Researcher: The target is an ASCH domain-containing protein from Hymenobacter: MVLGFNEAFIPAIVAGTKIHTIRAGQRWQAGVVAQFCARAQQPDCYEFWGPRPIVRVQAVELTATELRIDGRRLEPAELLALAQADGFAVAAELLAFFADQPLPFHAQLLHWTDHRY

The starting binder is a nanobody: EVQLLESGGGEVQPGGSLRLSCAASGFTFSTGFMSWYRQAPGKQREWVSHIGGSGSTVYAESVKGRFTISRDNAKNTLYLQMSSLRAEDTAVYYCARETYDGDDYYDVWGQGTLVTVKP

Modelled complex:
């Protein structure tokens, strides 16, 4: 199953500092093998990392005032840790990508490591 | 309406410098994730650099150490300072507001500005 990434995230993914990603909806399940691709919707789509399973999926809900993982509200320190593990310097950078989504926004946090929240 | 307008391109000798600008409007620039891309004649578009809302930066290996991306949130403007220019840097340069997934259907693209490094 193709998992597309912004090319700016490739260095962090390969270095192991970006360890998960957020995808809208509920399409993913643990055990699904993901192909890590850049330019996923173009003819020059390429795999930049070997295929590997999504080892854990956690539910994401974003509201006007909070982000929840598997129904649990993240405290500010946990939200910062999640943002940094997703490849951002601060939580505000991560949240900006979802600023225009209708709220509540429902998504999945896809893990390719054993990390969890 | 979201708009991006690049400027600052031109001809330059090898080893020279240029600063590109991208004027942004129609969205909250200060939190936007912005990139520069380039496309040389007959080649596919290539990612050059990225800057996050907090000022964090990432560079393609081919430009690391020579190019500097920056932003001025008060002016809603993105910059690319290019130095030590080489013939292979000749391309049309584009700014873009990034999507989270890096889909080639980016939210907004500029029209581009041509940089020519003379052989």
């Amino acid at each position: 199953m193709v998992l597309g990434f912004n090319e700016a995230f490739i260095p962090a993914i390969v270095a192991g500092t970006k360890i998960h990603t957020i995808r809208a909806g509920q399409r993913w399940q643990a055990g699904v093998v993901a192909q890590f691709c850049a330019r996923a919707q173009q003819p020059d789509c390429y795999e930049f990392w070997g295929p590997r399973p999504i080892v854990r999926v956690q539910a994401v809900e974003l509201t006007a005032t909070e982000l929840r993982i598997d129904g649990r509200r993240l405290e500010p320190a946990e939200l910062l840790a999640l943002a940094q593990a997703d490849g951002f310097a601060v939580a505000a950078e991560l949240l900006a990508f979802f600023a225009d989504q209708p709220l509540p926004f429902h998504a999945q946090l896809l893990h390719w490591t054993d990390h969890r929240y | 309406e979201v708009q991006l307008l690049e400027s600052g391109g031109g001809e330059v000798q090898p080893g020279g410098s240029l600063r590109l600008s991208c004027a942004a409007s129609g969205f909250t620039f200060s939190t936007g994730f912005m990139s520069w891309y380039r496309q040389a004649p007959g080649k596919q578009r290539e990612w050059v650099s990225h800057i996050g809302g907090s000022g964090s930066t990432v560079y393609a290996e081919s430009v690391k150490g020579r190019f500097t991306i920056s932003r001025d949130n008060a002016k809603n403007t993105l910059y690319l300072q290019m130095s030590s220019l080489r013939a292979e840097d000749t391309a049309v340069y584009y700014c873009a507001r990034e999507t989270y997934d890096g889909d080639d259907y980016y939210d907004v693209w500029g029209q581009g500005t041509l940089v020519t490094v003379k052989p």

How does it sit?

Modeller: Numbering each chain sequentially, the binder's CDR3 loop places Tyr100 among target Phe9, Ile22, Phe88, Phe97 and Phe98, while binder Asp101 forms a salt bridge with target Arg23. Phe33 in CDR1 meets the same aromatic patch, and Ser54 and Ser56 in CDR2 hydrogen-bond to target Glu93. All structures and binding outcomes here are computed, not measured.

Researcher: Would one anticipate Ser54Arg to bind less well than the start?

Modeller: Yes, weaker binding is anticipated. Ser54 hydrogen-bonds to target Glu93 through both backbone and side chain. Arginine offers a complementary charge but cannot be placed reliably, so a close fit may matter more.

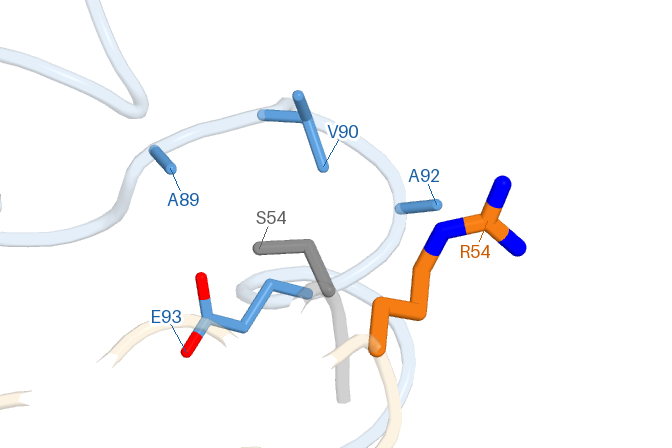
Ser54Arg, with the old side chain gray, the new one orange, and target Ala89, Val90, Ala92 and Glu93 blue. Here and below, any dashes link polar atoms that lie close in one sampled model; a bond that most other predictions lack is treated as absent in the text.

Researcher: If Gly52Lys+Ser54Asn were the only difference, would binding remain the same?

Modeller: No, it is predicted to decrease. Gly52 in CDR2 grazes target Glu93, which Ser54 holds. Neither replacement has a dependable modelled position, and this trial cannot divide the blame.

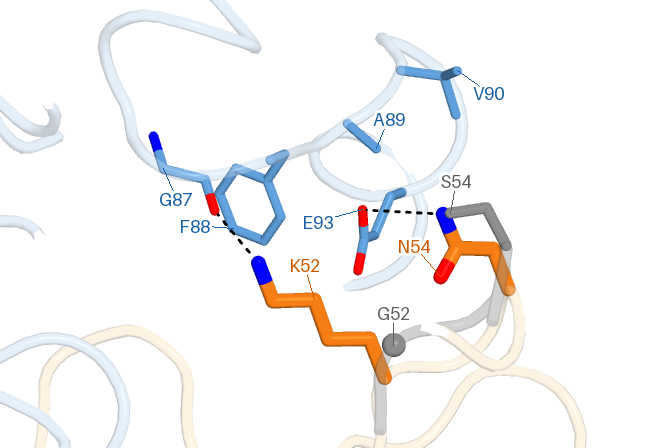
Gly52Lys+Ser54Asn near target Gly87, Phe88 and Glu93.

Researcher: Is Phe33Trp likely to strengthen binding?

Modeller: No, it is probably neutral, so phenylalanine stays. Tryptophan keeps target Phe88 and Phe97 and trades Glu93 for Phe9, apparently an even exchange.

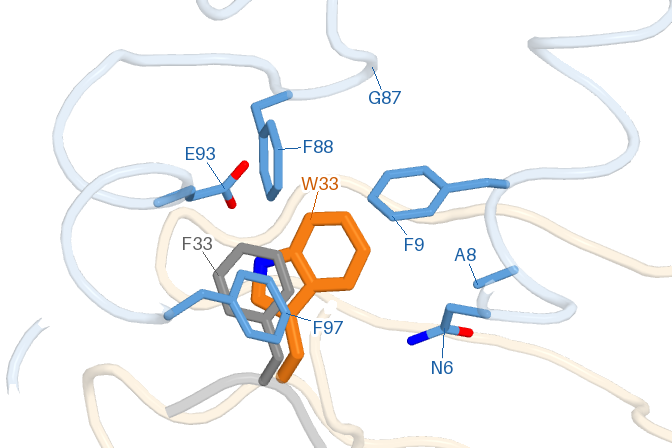
Phe33Trp among target Phe9, Phe88, Glu93 and Phe97.

Researcher: Should I expect Ser54Asn alone to boost binding?

Modeller: No, expect a decline. Asparagine's placement is uncertain; its longer amide may fail to reproduce serine's hydrogen bonding to target Glu93.

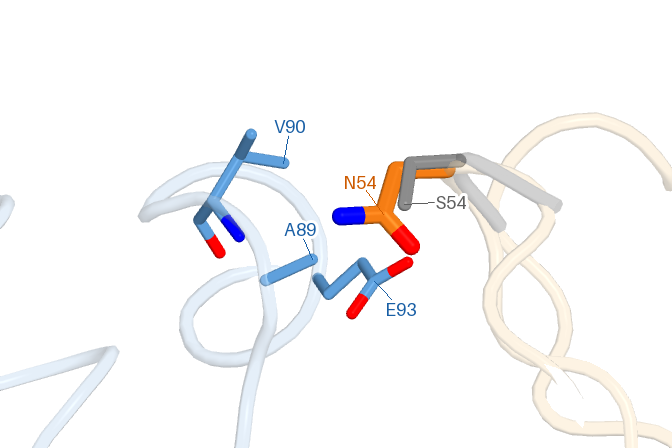
Ser54Asn laid onto the earlier pose, near target Ala89, Val90 and Glu93.

Researcher: Where does Tyr100Gln land relative to the running best?

Modeller: Below it, by prediction. Besides packing in the aromatic patch, tyrosine hydrogen-bonds to target Thr21, Asp86 and the Ile22 backbone. Glutamine has no clear placement and presumably cannot replace the ring's packing.

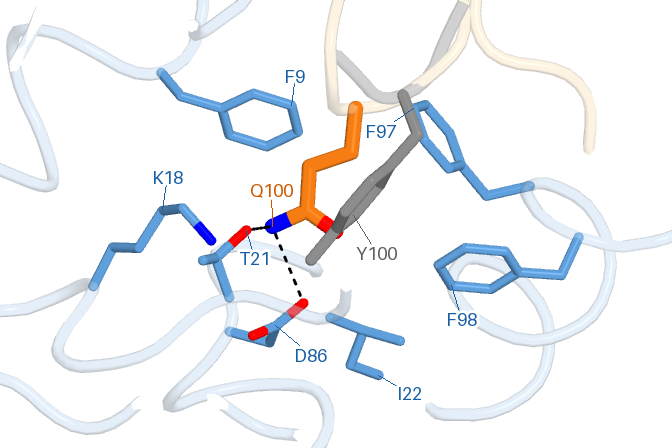
Tyr100Gln with target Phe9, Thr21, Ile22 and Asp86.

Researcher: What would you expect Thr99Leu+Tyr100Ile to do to binding, if anything?

Modeller: Probably weaken it. In CDR3, Thr99 makes a backbone hydrogen bond to target Asn6. Neither new residue is positioned with confidence. Losing tyrosine's ring and hydroxyl is a plausible cause, though Thr99Leu may contribute.

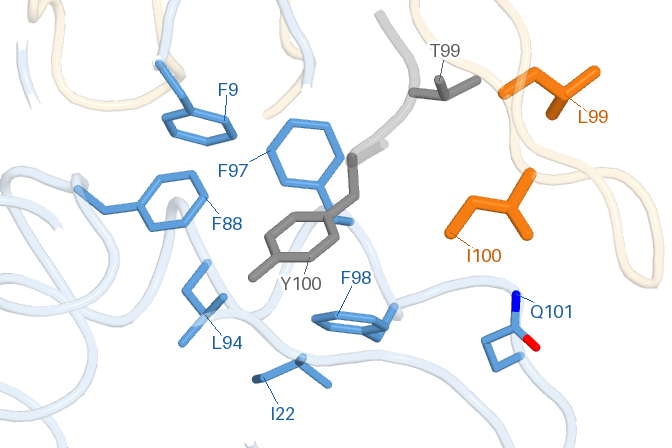
Thr99Leu+Tyr100Ile laid onto the earlier pose, with target Phe9, Ile22, Phe97 and Phe98.

Researcher: Would one anticipate Gly52Asp to bind less well than the running best?

Modeller: Yes, weaker binding is anticipated. The resulting geometry is uncertain, but aspartate could crowd or repel target Glu93, which glycine only brushes.

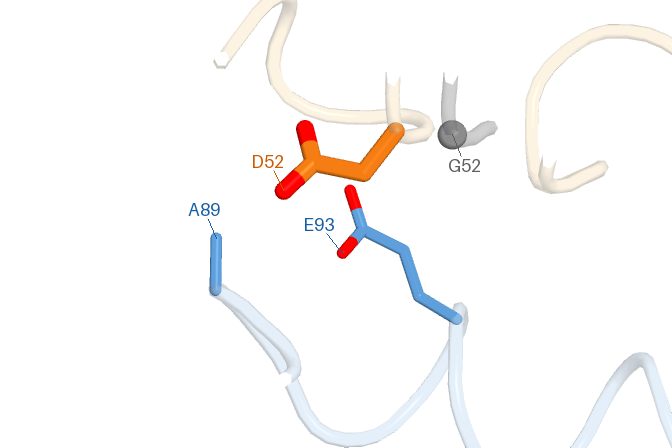
Gly52Asp beside target Ala89 and Glu93.

Researcher: With Ser56Lys+Asp101Met, would binding remain the same?

Modeller: No, a decrease is predicted. The pair removes the hydroxyl that bonds to target Glu93 and the charge that pairs with target Arg23. The model is too uncertain to say whether Asp101's backbone bonds to target Phe5 and Asn6 survive, and either change could be responsible.

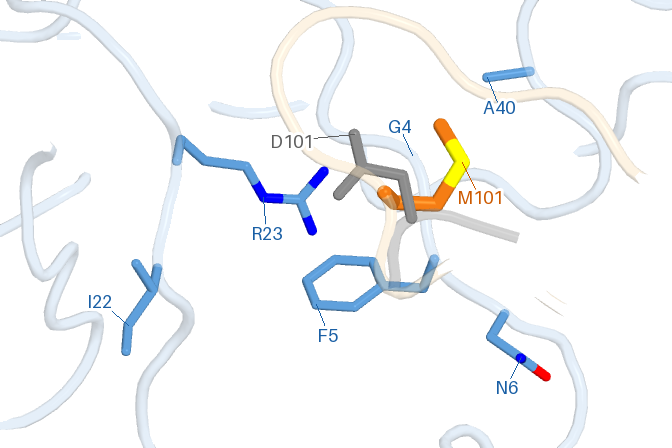
Asp101Met near target Phe5, Asn6 and Arg23.

Researcher: Is Gly53Pro+Asp104Leu likely to strengthen binding?

Modeller: Yes, a large gain is predicted, and this becomes the running best. In CDR2, proline rests against target Glu93, which glycine hardly reached, and may stiffen the loop. In CDR3, Asp104's contact with target Gln42 gives way to leucine skimming Gln41. Binder Phe33 gains target Ala96, while Asp101 loses its backbone bond to target Asn6. Neither change can be credited alone.

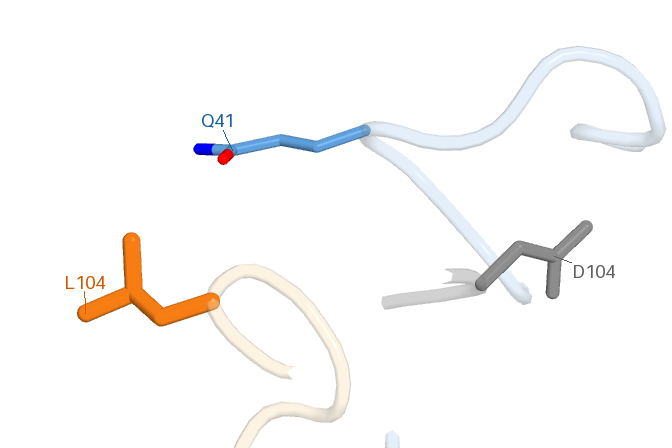
Asp104Leu beside target Gln41, with the old binder laid onto the new pose.

Researcher: Should I expect adding Gly52Arg to boost binding?

Modeller: No, expect a decline. Arginine reaches the target's Gly87 backbone and lies against Glu93, but binder Pro53 loses its packing there and Ser54 its backbone bond. A side chain at position 52 seems to disturb its neighbours.

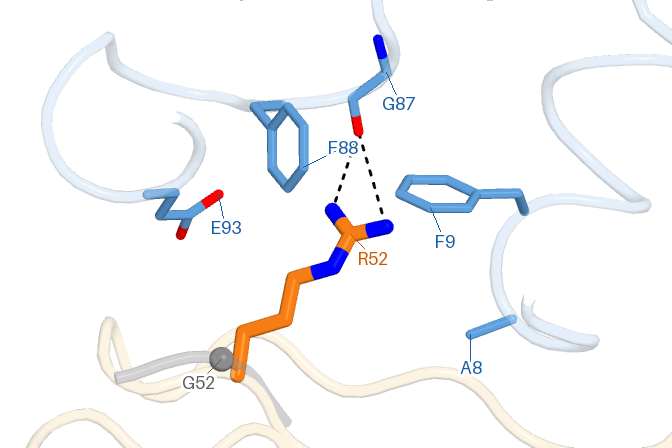
Gly52Arg with target Gly87, Phe88 and Glu93.

Researcher: Where does Ser54Asn+Tyr105Leu land?

Modeller: Far below the running best in predicted binding. Asn54 still touches target Glu93, but the backbone bond and Pro53's packing disappear. In CDR3, Tyr105 has no lasting contact, and leucine only grazes target Gln42. Ser54Asn's earlier result suggests it bears some of the cost.

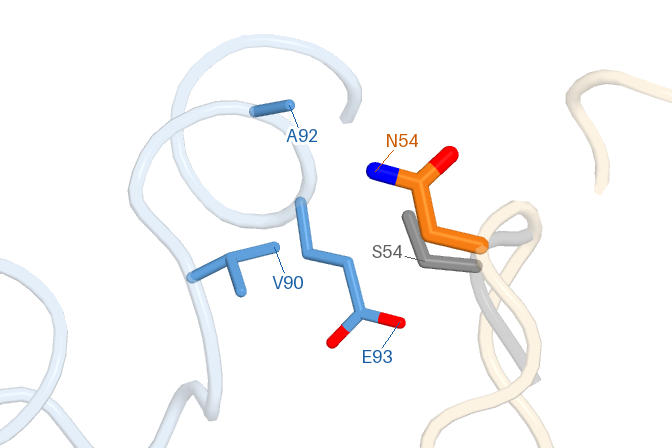
Ser54Asn near target Val90, Ala92 and Glu93.

Researcher: What would you expect from Phe33Met+Tyr105Leu?

Modeller: Probably weaker binding. Met33 keeps target Phe88 and Phe97 but loses Glu93 and Ala96, while Leu105 just reaches target Gln41. A flexible chain may cover this patch less well than a ring, though the changes are not separated.

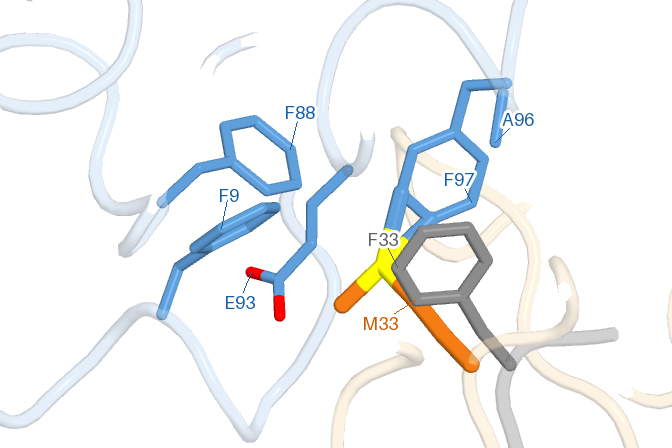
Phe33Met among target Phe88, Glu93, Ala96 and Phe97.

Researcher: Would one anticipate Asp101Ser to bind less well?

Modeller: No, one would anticipate better binding, and it joins the running best. By this stage Asp101 holds only a backbone bond with target Phe5. Serine makes no stable contact, but the binder shifts. Tyr100 gains target Arg23, Gln101 and a bond to the Ala24 backbone, giving up Phe9 and Thr21; binder Thr99 releases target Asn6. The benefit may come from this repositioning.

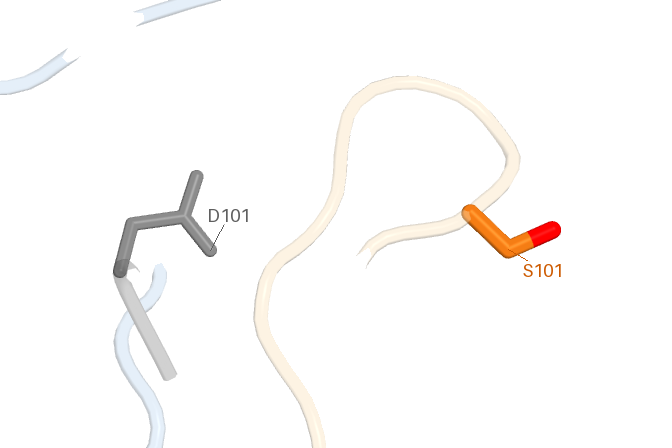
Asp101Ser, with the old binder laid onto the new pose.

Researcher: If Pro53Glu were the only difference from that design, would binding remain the same?

Modeller: No, it is predicted to fall sharply. Proline leans on target Glu93, whereas glutamate cannot be located reliably. Charge repulsion and a looser loop are both plausible reasons.

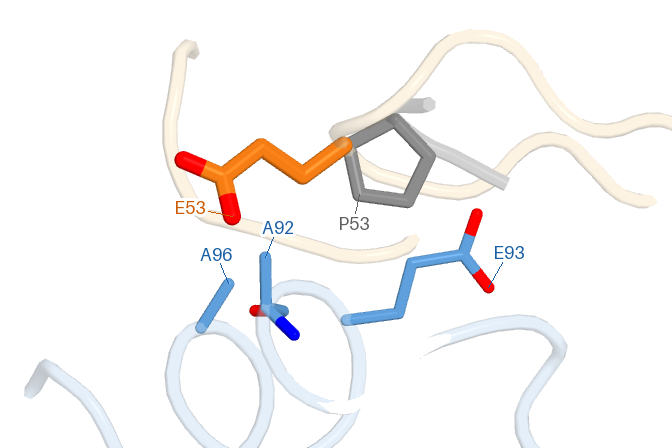
Pro53Glu near target Ala92, Glu93 and Ala96.

Researcher: Is Glu98Leu likely to strengthen binding?

Modeller: Yes, the predicted gain is large, and the change is carried forward. This CDR3 residue keeps target Asn6 and adds Phe97, whose ring probably suits a nonpolar neighbour better than a carboxylate. Binder Tyr37 and Asp107 gain hydrogen bonds to target Asn6 as binder Tyr106 loses its backbone bond there, and Tyr100 stops packing against target Gln101.

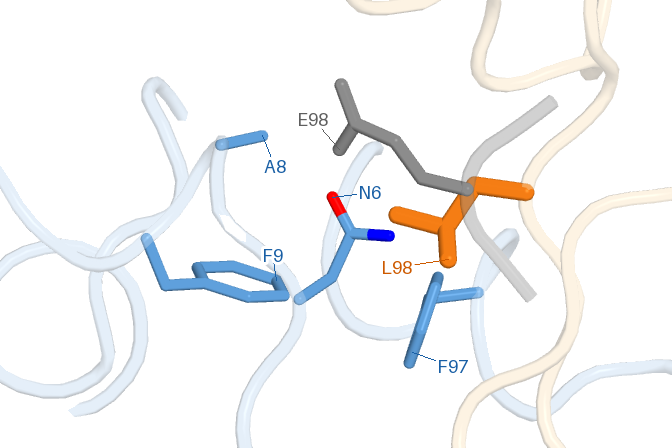
Glu98Leu with target Asn6, Ala8, Phe9 and Phe97.

Researcher: Should I expect Phe33Leu+Gly55Lys to boost binding?

Modeller: No, expect a steep decline. Leu33 retains only target Phe88. In CDR2, Lys55 loses glycine's faint touch on target Glu93, and Ser54's packing and Ser56's bond there also go. Tyr100 trades target Arg23 for Gln101 and Phe105. Either change could drive the loss.

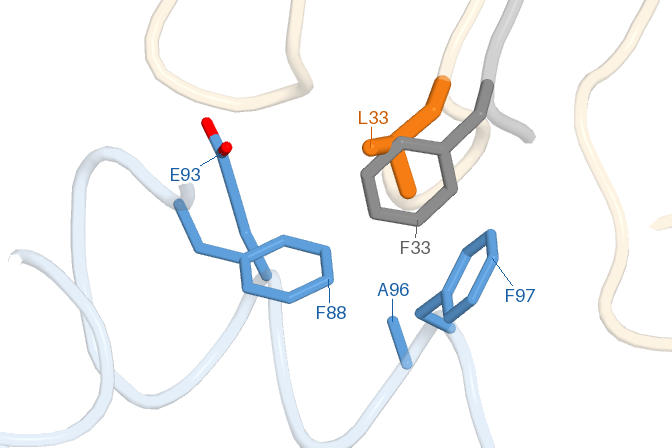
Phe33Leu among target Phe88, Glu93, Ala96 and Phe97.

Researcher: Where does Arg97Pro land?

Modeller: Far below the running best, as modelled. Arg97, at the base of CDR3, forms a salt bridge with target Asp100. Proline offers no steady contact and may also distort the backbone.

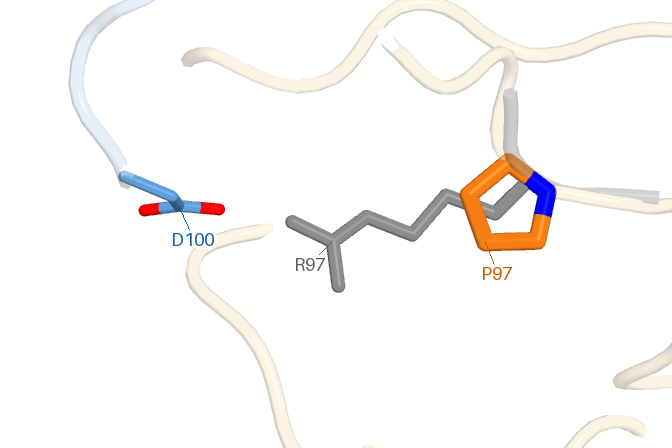
Arg97Pro beside target Asp100.

Researcher: Which design ranks highest overall?

Modeller: Gly53Pro+Glu98Leu+Asp101Ser+Asp104Leu, predicted to bind far better than the start, with a confidently modelled interface: EVQLLESGGGEVQPGGSLRLSCAASGFTFSTGFMSWYRQAPGKQREWVSHIGPSGSTVYAESVKGRFTISRDNAKNTLYLQMSSLRAEDTAVYYCARLTYSGDLYYDVWGQGTLVTVKP

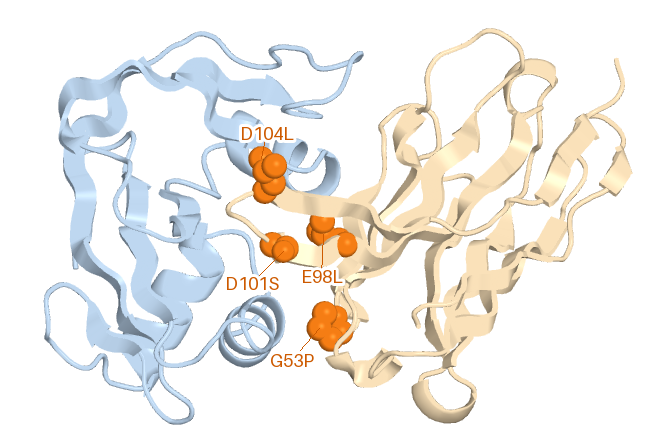
The final complex, with the target pale blue, the binder pale orange and the changed side chains as orange spheres.

Researcher: What does this target want from a binder?

Modeller: The predictions favor nonpolar cover around target Phe97: an aromatic ring at binder position 33, leucine at 98 and tyrosine at 100. Binder Tyr105 also packs there in the final pose, while framework Trp47 covers target Glu7, Ala8 and Pro11.

Around target Glu93, they favor a compact CDR2 with Gly52, Pro53 and serines at 54 and 56, although Pro53 shares its gain with Leu104. Binder Arg97 supplies a positive charge for target Asp100, and serine is preferred over aspartate at binder position 101.

They argue against bulky or charged residues at binder position 52, longer side chains at 54, glutamate at 53 or 98, proline at 97, and losing the rings at 33 or 100.